# Antibody design notes: an archaeal clan AA aspartic protease

The target is a clan AA aspartic protease from Archaea.

Target sequence: MKGFFRLGSPIIELKIEGRKVEALLDTGFNGHILLPNSIIQELGLDQIGISDYVTASGDNSFTKVYAGKILFLEEEIEVPILSTDADFALAGMELFDSCKIMIERKKEIVEVVKSR

Starting antibody Fv, heavy chain (HC) and light chain (LC), each numbered sequentially: VH: EVQLQQSGPELVQPGASVKISCKTSGYNFLYGRIHWVKQSHGKSLEWIGGIKPRYDETSYKQSFKDKATLTVDKSSSTAYMELNSLTSEDSAVYYCATRQHRYWGQGTLVTVSA VL: DILLTQSPAILSVSPGERVSFSCRASQSILIALHWFQQRINGSPRLLIEYVNELQSGIPSRFSGSGSGTDFTLTINSVESEDIADYYCQQALSIPSTFGSGTKLEIK

All structures and outcomes here are computed, not measured; the binding effects are plausible, but they are only predictions.

## 1. HC threonine 58 to alanine

This swap in CDR-H2 was predicted to rank better than the starting design, so it was carried forward and became the reference. Neither Thr58 nor Ala58 had a steady contact with the target. Elsewhere, HC Gln100 came to rest against the target's Gly44, but the contacts do not really explain the gain. One possible reason is that the smaller, less polar side chain suited its surroundings within the antibody.

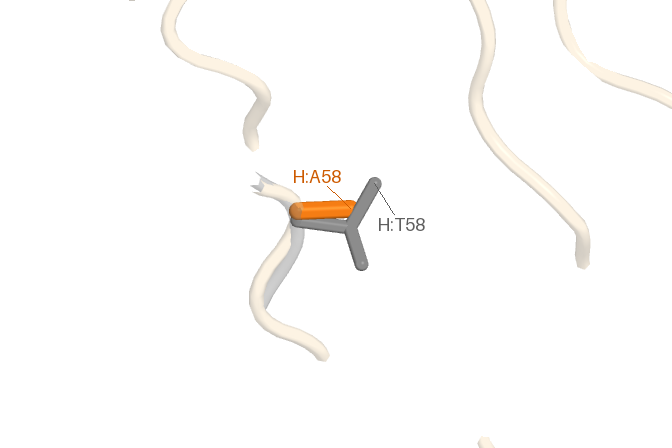
Close-up of HC threonine 58 to alanine, with the old side chain gray and the new one orange; target residues would be blue, but none is close enough to be drawn. Throughout, dashed lines are the polar contacts of just the one model drawn; a bond that most other predictions lack is treated as absent in the text.

## 2. HC arginine 33 to tyrosine

Placed in CDR-H1, this swap ranked far worse in the predictions, and the reference stayed as it was. Arg33 had lain against the target's Asp46 and formed a salt bridge with it. The model could not place the tyrosine variant reliably, so its new contacts are unknown. The likely reason for the drop is charge: tyrosine is neutral and cannot replace arginine's positive partner for Asp46.

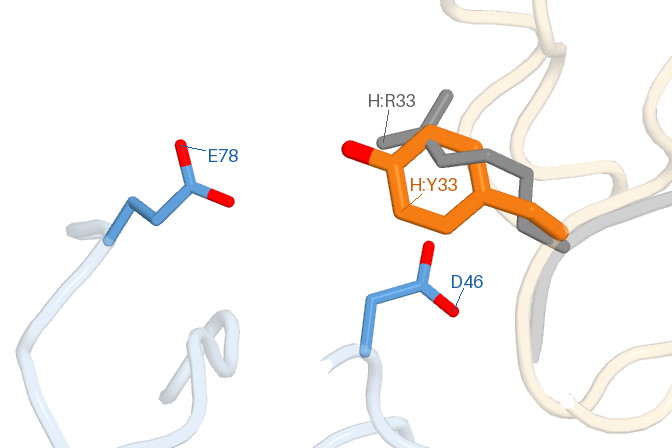
Close-up of HC arginine 33 to tyrosine, with target residues Asp46 and Glu78.

## 3. HC histidine 101 to tyrosine, with LC serine 93 to glycine

Together, these swaps in CDR-H3 and CDR-L3 were predicted to rank better, and both were carried into a new reference. HC residue 101 had no steady target contact before or after. LC Ser93 had none either, while Gly93 came lightly into touch with the target's Gln47, Ile48 and Gly49. Nearby, LC Ile94 gained contact with Asp46, but LC Tyr50 lost its hydrogen bond to Gln47 and LC Ala91 its contact with the same residue. With gains and losses mixed and two swaps made at once, neither can be given the credit.

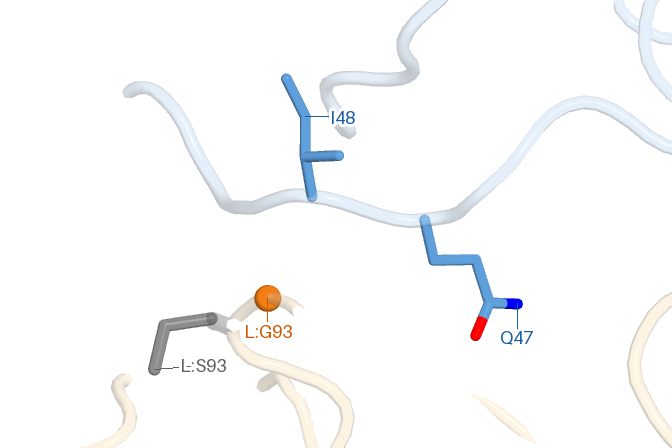
Close-up of LC serine 93 to glycine, with target residues Gln47 and Ile48.

## 4. HC glutamate 57 to glutamine, with LC glutamate 53 to phenylalanine

This pair, in CDR-H2 and CDR-L2, ranked far worse by prediction, and the reference was kept. In the reference, each glutamate formed a salt bridge with a lysine of the target: HC Glu57 with Lys69, and LC Glu53 with Lys64. No reliable placement was obtained for the variant. Both swaps removed a negative charge that had faced a positive one, which probably hurt, but this result cannot say which loss mattered more.

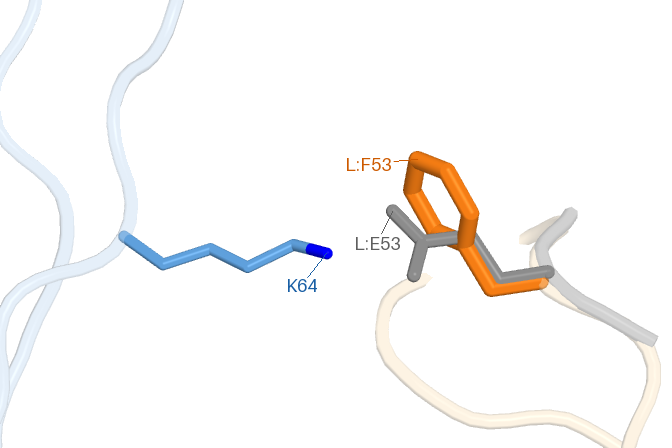
Close-up of LC glutamate 53 to phenylalanine, the variant laid onto the earlier design's pose, with target residue Lys64.

## 5. LC isoleucine 29 to leucine

In CDR-L1, this swap was predicted to rank better, and it was carried forward as the new reference. Ile29 had no steady target contact; Leu29 made only a slight one with the target's Ile50. At the same time, LC Leu92 lost its contact with Gly49 and LC Ile94 its contact with Asp46. The contact changes therefore do not account for the improvement. The two side chains are equally greasy and differ only in shape, so a better fit within the loop is possible, though unproven.

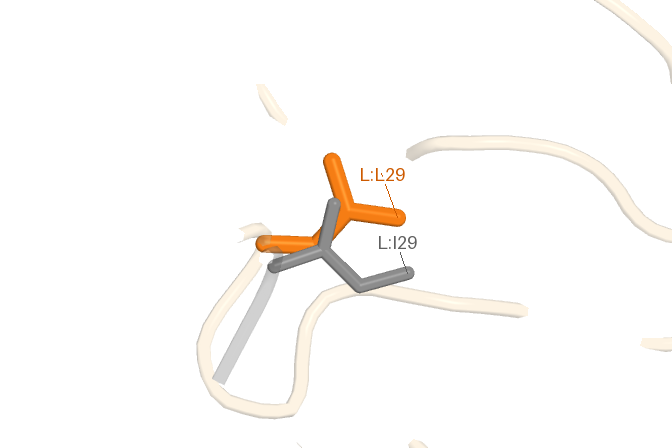
Close-up of LC isoleucine 29 to leucine; no target residue is close enough to be drawn.

## 6. LC leucine 92 to phenylalanine

This CDR-L3 variant ranked level with the reference in the predictions and was not carried forward. Leu92 had touched the target's Gln47, Ile48 and Gly49 only lightly, and Phe92 made similarly light contact with Ile48 and Gly49. Around it, HC Lys52 gained a salt bridge with Glu78, LC Ala91 a backbone-to-backbone hydrogen bond with Gly49, and LC Ile94 a contact with Ile48. HC Gln100 lost its contact with Gly44, and LC Tyr50 its contact with Gln47. A larger greasy side chain seems to be accepted here without a clear benefit.

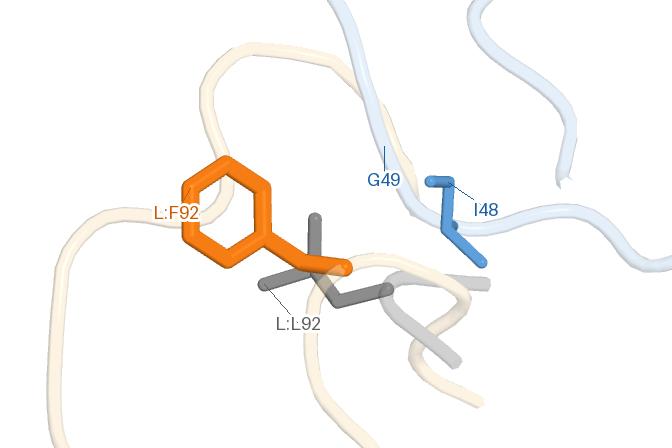
Close-up of LC leucine 92 to phenylalanine, with target residues Ile48 and Gly49.

## 7. HC tyrosine 55 to asparagine, with LC leucine 29 to glycine

With one swap in CDR-H2 and the other in CDR-L1, this variant was predicted to rank far worse, leaving the reference in place. HC Tyr55 had rested against the target's Glu17, Lys69 and Glu76, whereas LC Leu29 had only a slight contact with Ile50. The variant had no dependable modelled placement. Both swaps cut away side-chain bulk, and the loss of the broad tyrosine surface may weigh more, but the two effects were not separated.

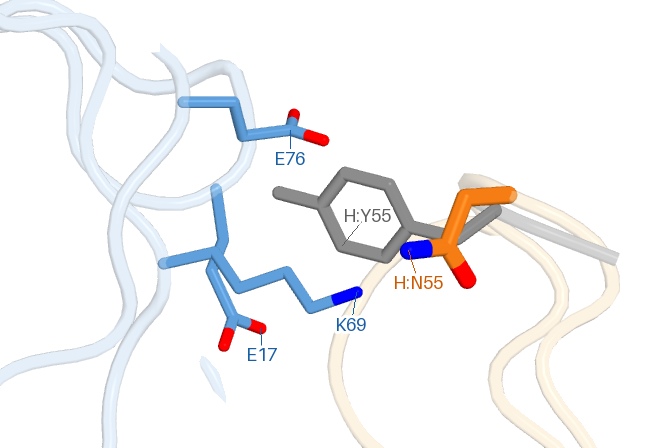
Close-up of HC tyrosine 55 to asparagine, the variant laid onto the earlier design's pose, with target residues Glu17, Lys69 and Glu76.

## 8. LC glycine 93 to arginine

The predictions ranked this CDR-L3 variant worse, and the swap was dropped. Gly93 had made light contact with the target's Gln47 and Ile48; Arg93 had no steady contact at all. LC Ile31 also lost its contact with Phe62, while HC Lys52 gained a salt bridge with Glu78. A long, charged side chain is probably too bulky for a position that glycine fills easily.

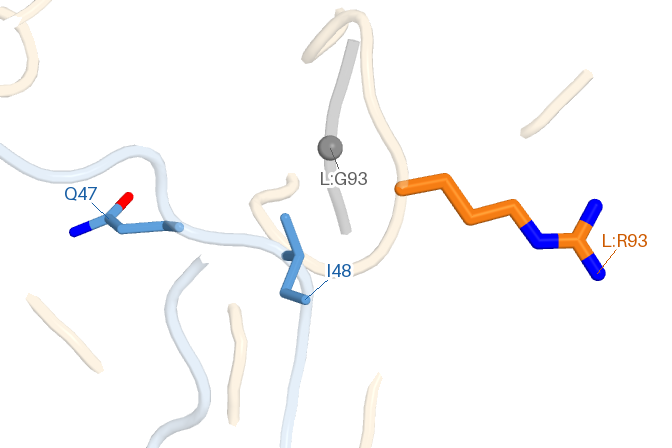
Close-up of LC glycine 93 to arginine, with target residues Gln47 and Ile48.

## 9. LC leucine 92 to isoleucine

Like phenylalanine at this position, isoleucine was predicted to rank about the same as the reference, which did not change. Ile92 settled against the target's Gly49, where Leu92 had touched Gln47, Ile48 and Gly49 lightly. HC Lys52 again gained a salt bridge with Glu78, LC Ala91 a backbone-to-backbone hydrogen bond with Gly49, and LC Ile94 a contact with Asp46; LC Tyr50 lost its contact with Gln47. The position appears tolerant of greasy side chains of different shapes.

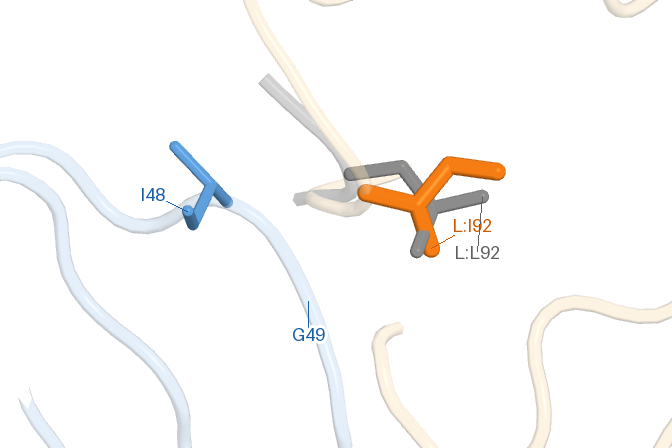
Close-up of LC leucine 92 to isoleucine, with target residues Ile48 and Gly49.

## 10. HC arginine 54 to phenylalanine

This CDR-H2 swap left the predicted rank about where it was, and the reference was retained. Arg54 had lain against the target's Glu17 and hydrogen-bonded to its backbone. Phe54 gave up that bond but rested against both Glu17 and Gly18. HC Lys52 gained a salt bridge with Glu78, HC Tyr55 a hydrogen bond to the backbone of Lys69, and LC Ala91 a backbone-to-backbone one with Gly49, while LC Leu30 and Ile31 lost contact with Phe62. Aromatic contact may have made up for the lost polar one.

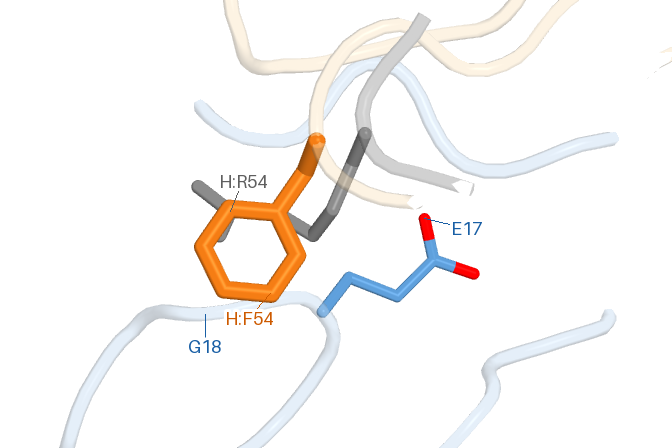
Close-up of HC arginine 54 to phenylalanine, with target residues Glu17 and Gly18.

## 11. HC glutamate 57 to tryptophan

Made alone in CDR-H2, this swap was predicted to rank far worse, so the reference stood. Glu57 had held a salt bridge with the target's Lys69. The tryptophan variant could not be placed with confidence. Tryptophan is large and uncharged, so it probably fails to replace the negative charge facing Lys69. Here the drop belongs to position 57 by itself.

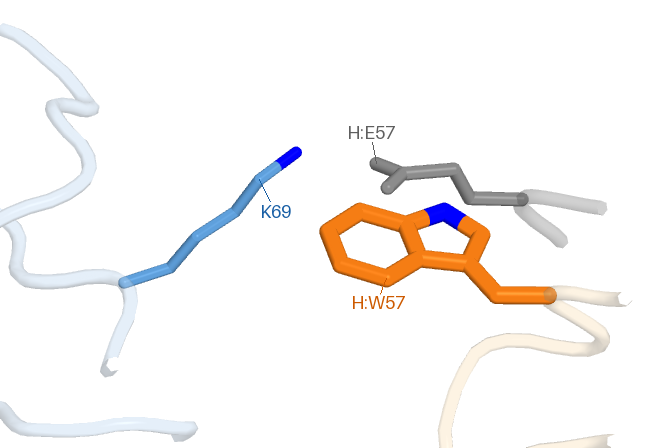
Close-up of HC glutamate 57 to tryptophan, with target residue Lys69.

## 12. HC glutamate 57 to glutamine, with LC glutamate 49 to alanine

This combination of a CDR-H2 swap and a light-chain framework swap ranked far worse by prediction and was set aside. HC Glu57 had its salt bridge with the target's Lys69, and LC Glu49 a hydrogen bond to Gln47. The modelled placement was again unreliable. Glutamine is close to glutamate in size but lacks its charge, and alanine cannot make a side-chain hydrogen bond, so either loss could contribute.

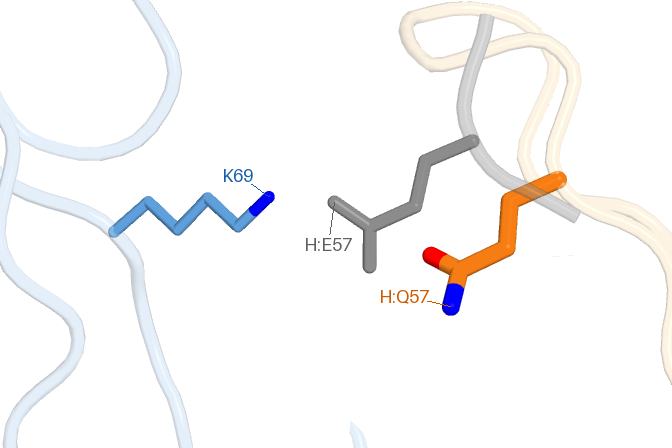
Close-up of HC glutamate 57 to glutamine, with target residue Lys69.

## 13. LC leucine 30 to valine

In CDR-L1, this swap was predicted to rank about the same, and the reference was kept. Leu30 had rested against the target's Ile50 and Phe62, and Val30 did likewise. A slightly smaller greasy side chain seems enough to keep this greasy contact.

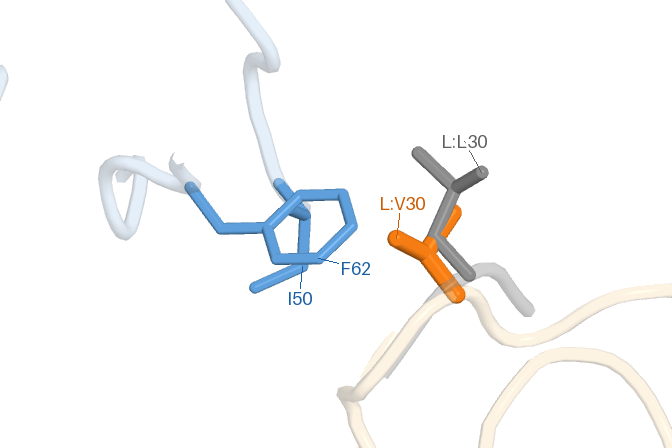
Close-up of LC leucine 30 to valine, with target residues Ile50 and Phe62.

## 14. LC isoleucine 31 to valine

The neighboring CDR-L1 swap also ranked level in the predictions and was not adopted. Val31 kept the contacts of Ile31 with the target's Ile50 and Phe62. HC Lys52 gained a salt bridge with Glu78, and LC Tyr50 lost its contact with Gln47. As valine is also greasy and only a little smaller, the similar result is unsurprising.

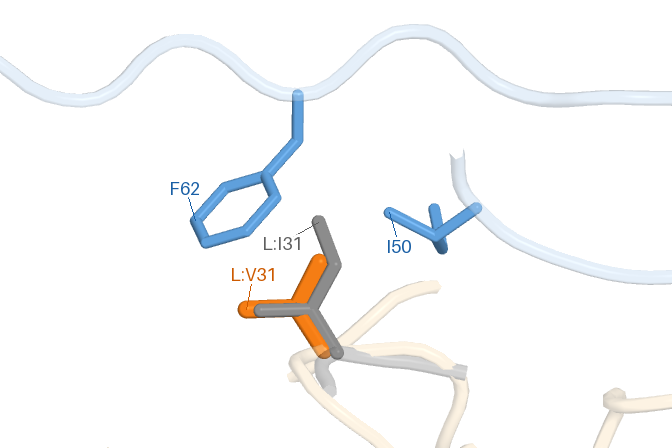
Close-up of LC isoleucine 31 to valine, with target residues Ile50 and Phe62.

## 15. HC tyrosine 31 to phenylalanine, with LC isoleucine 31 to glutamine

Joining a CDR-H1 swap to one in CDR-L1, this variant was predicted to rank far worse, and the reference remained. HC Phe31 kept Tyr31's contacts with the target's Glu42 and Leu43 and added Arg19. LC Gln31, however, kept only a light touch on Ile50 and lost Phe62, and LC Leu30 lost Phe62 too. The polar glutamine is the likelier culprit beside greasy target residues, but the swaps were never tested apart.

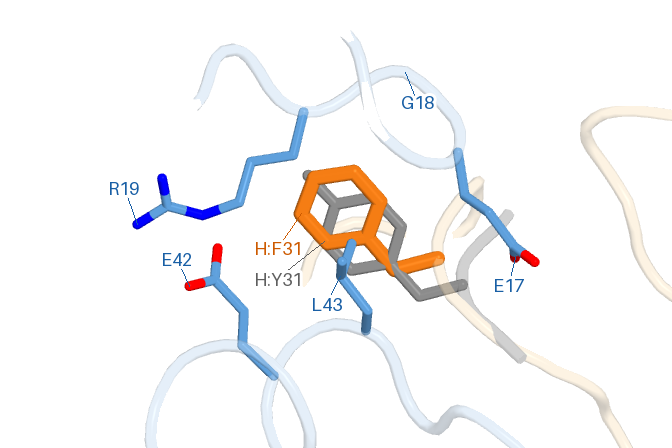
Close-up of HC tyrosine 31 to phenylalanine, with target residues Glu17, Gly18, Arg19, Glu42 and Leu43.

## 16. LC tyrosine 50 to leucine

This CDR-L2 swap ranked far worse in the predictions and was not carried forward. Tyr50 had lain against the target's Gln47, Ile50 and Lys64; Leu50 kept only Lys64. LC Leu30 also lost contact with Ile50, and LC His34 its hydrogen bond to Gln47. Leucine is smaller and not aromatic, which may be why it could not cover the same surface.

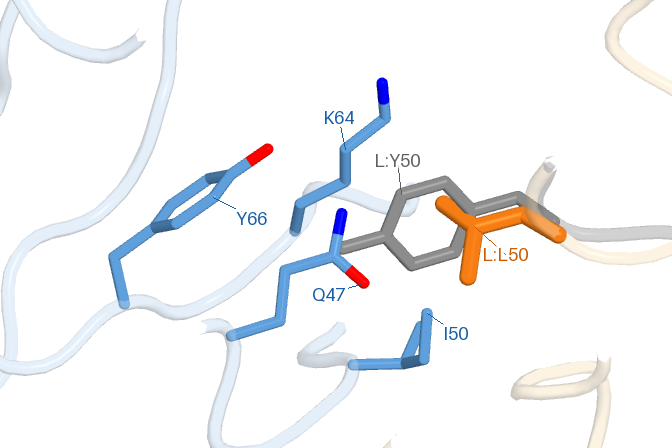
Close-up of LC tyrosine 50 to leucine, with target residues Gln47, Ile50, Lys64 and Tyr66.

## 17. LC tyrosine 50 to glutamate

At the same position, glutamate was predicted to rank worse, and the reference was unchanged. Glu50, like Leu50, kept only the contact with the target's Lys64. LC Leu92 gained contacts with Gln47 and Ile48, but LC Leu30 and Ile31 lost Phe62, and LC His34 lost its hydrogen bond to Gln47. A negative charge near Lys64 evidently did not make up for the missing aromatic surface.

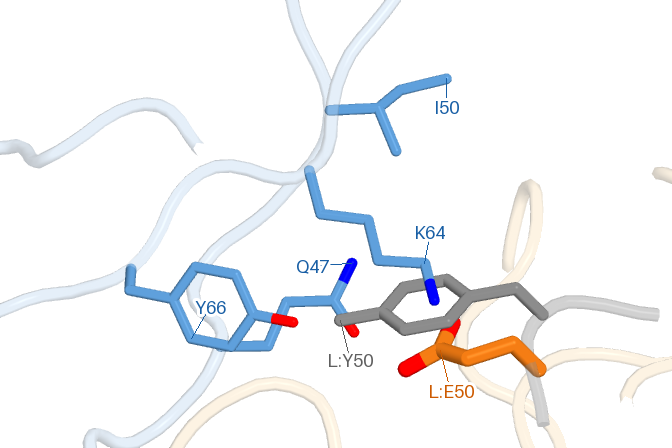
Close-up of LC tyrosine 50 to glutamate, with target residues Gln47, Ile50, Lys64 and Tyr66.

## The final design

The best design overall is the reference set by the fifth variant. It differs from the start by four swaps: HC threonine 58 to alanine, HC histidine 101 to tyrosine, LC serine 93 to glycine and LC isoleucine 29 to leucine. It was predicted to rank far better than the starting design, with a confidently modelled interface.

Final sequence: VH: EVQLQQSGPELVQPGASVKISCKTSGYNFLYGRIHWVKQSHGKSLEWIGGIKPRYDEASYKQSFKDKATLTVDKSSSTAYMELNSLTSEDSAVYYCATRQYRYWGQGTLVTVSA VL: DILLTQSPAILSVSPGERVSFSCRASQSLLIALHWFQQRINGSPRLLIEYVNELQSGIPSRFSGSGSGTDFTLTINSVESEDIADYYCQQALGIPSTFGSGTKLEIK

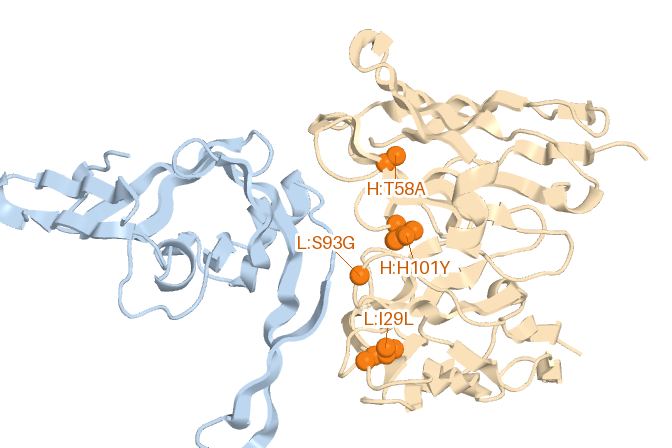
The whole final complex, with the target pale blue, the binder pale orange and the side chains that differ from the start shown as orange spheres.

## What this target wants from a binder

The predictions favor matching the target's charges first. HC position 33 wants a positive side chain for Asp46, and HC position 57 a negative one for Lys69; single swaps support both. LC Glu53, facing Lys64, and LC Glu49, bonded to Gln47, look worth keeping, but each was changed only alongside HC Glu57, so their own weight is unknown.

Next comes greasy and aromatic surface. LC position 50 favors tyrosine, since both leucine and glutamate ranked worse. LC positions 30 and 31 want greasy side chains against Ile50 and Phe62, and valine serves at either; glutamine at 31 is best avoided, though it was tested only in a pair. HC Tyr55 probably matters as well, with the same caution.

Some positions are forgiving. LC position 92 accepted leucine, isoleucine or phenylalanine, and HC position 54 accepted arginine or phenylalanine. LC position 93 favors a small residue over arginine.

Two broader lessons follow. The swaps that improved the predicted rank were at positions with little or no direct target contact, so residues beside the interface deserve attention. And a new contact is no guarantee of a gain: the salt bridge between HC Lys52 and the target's Glu78 appeared in several variants, none of which ranked better.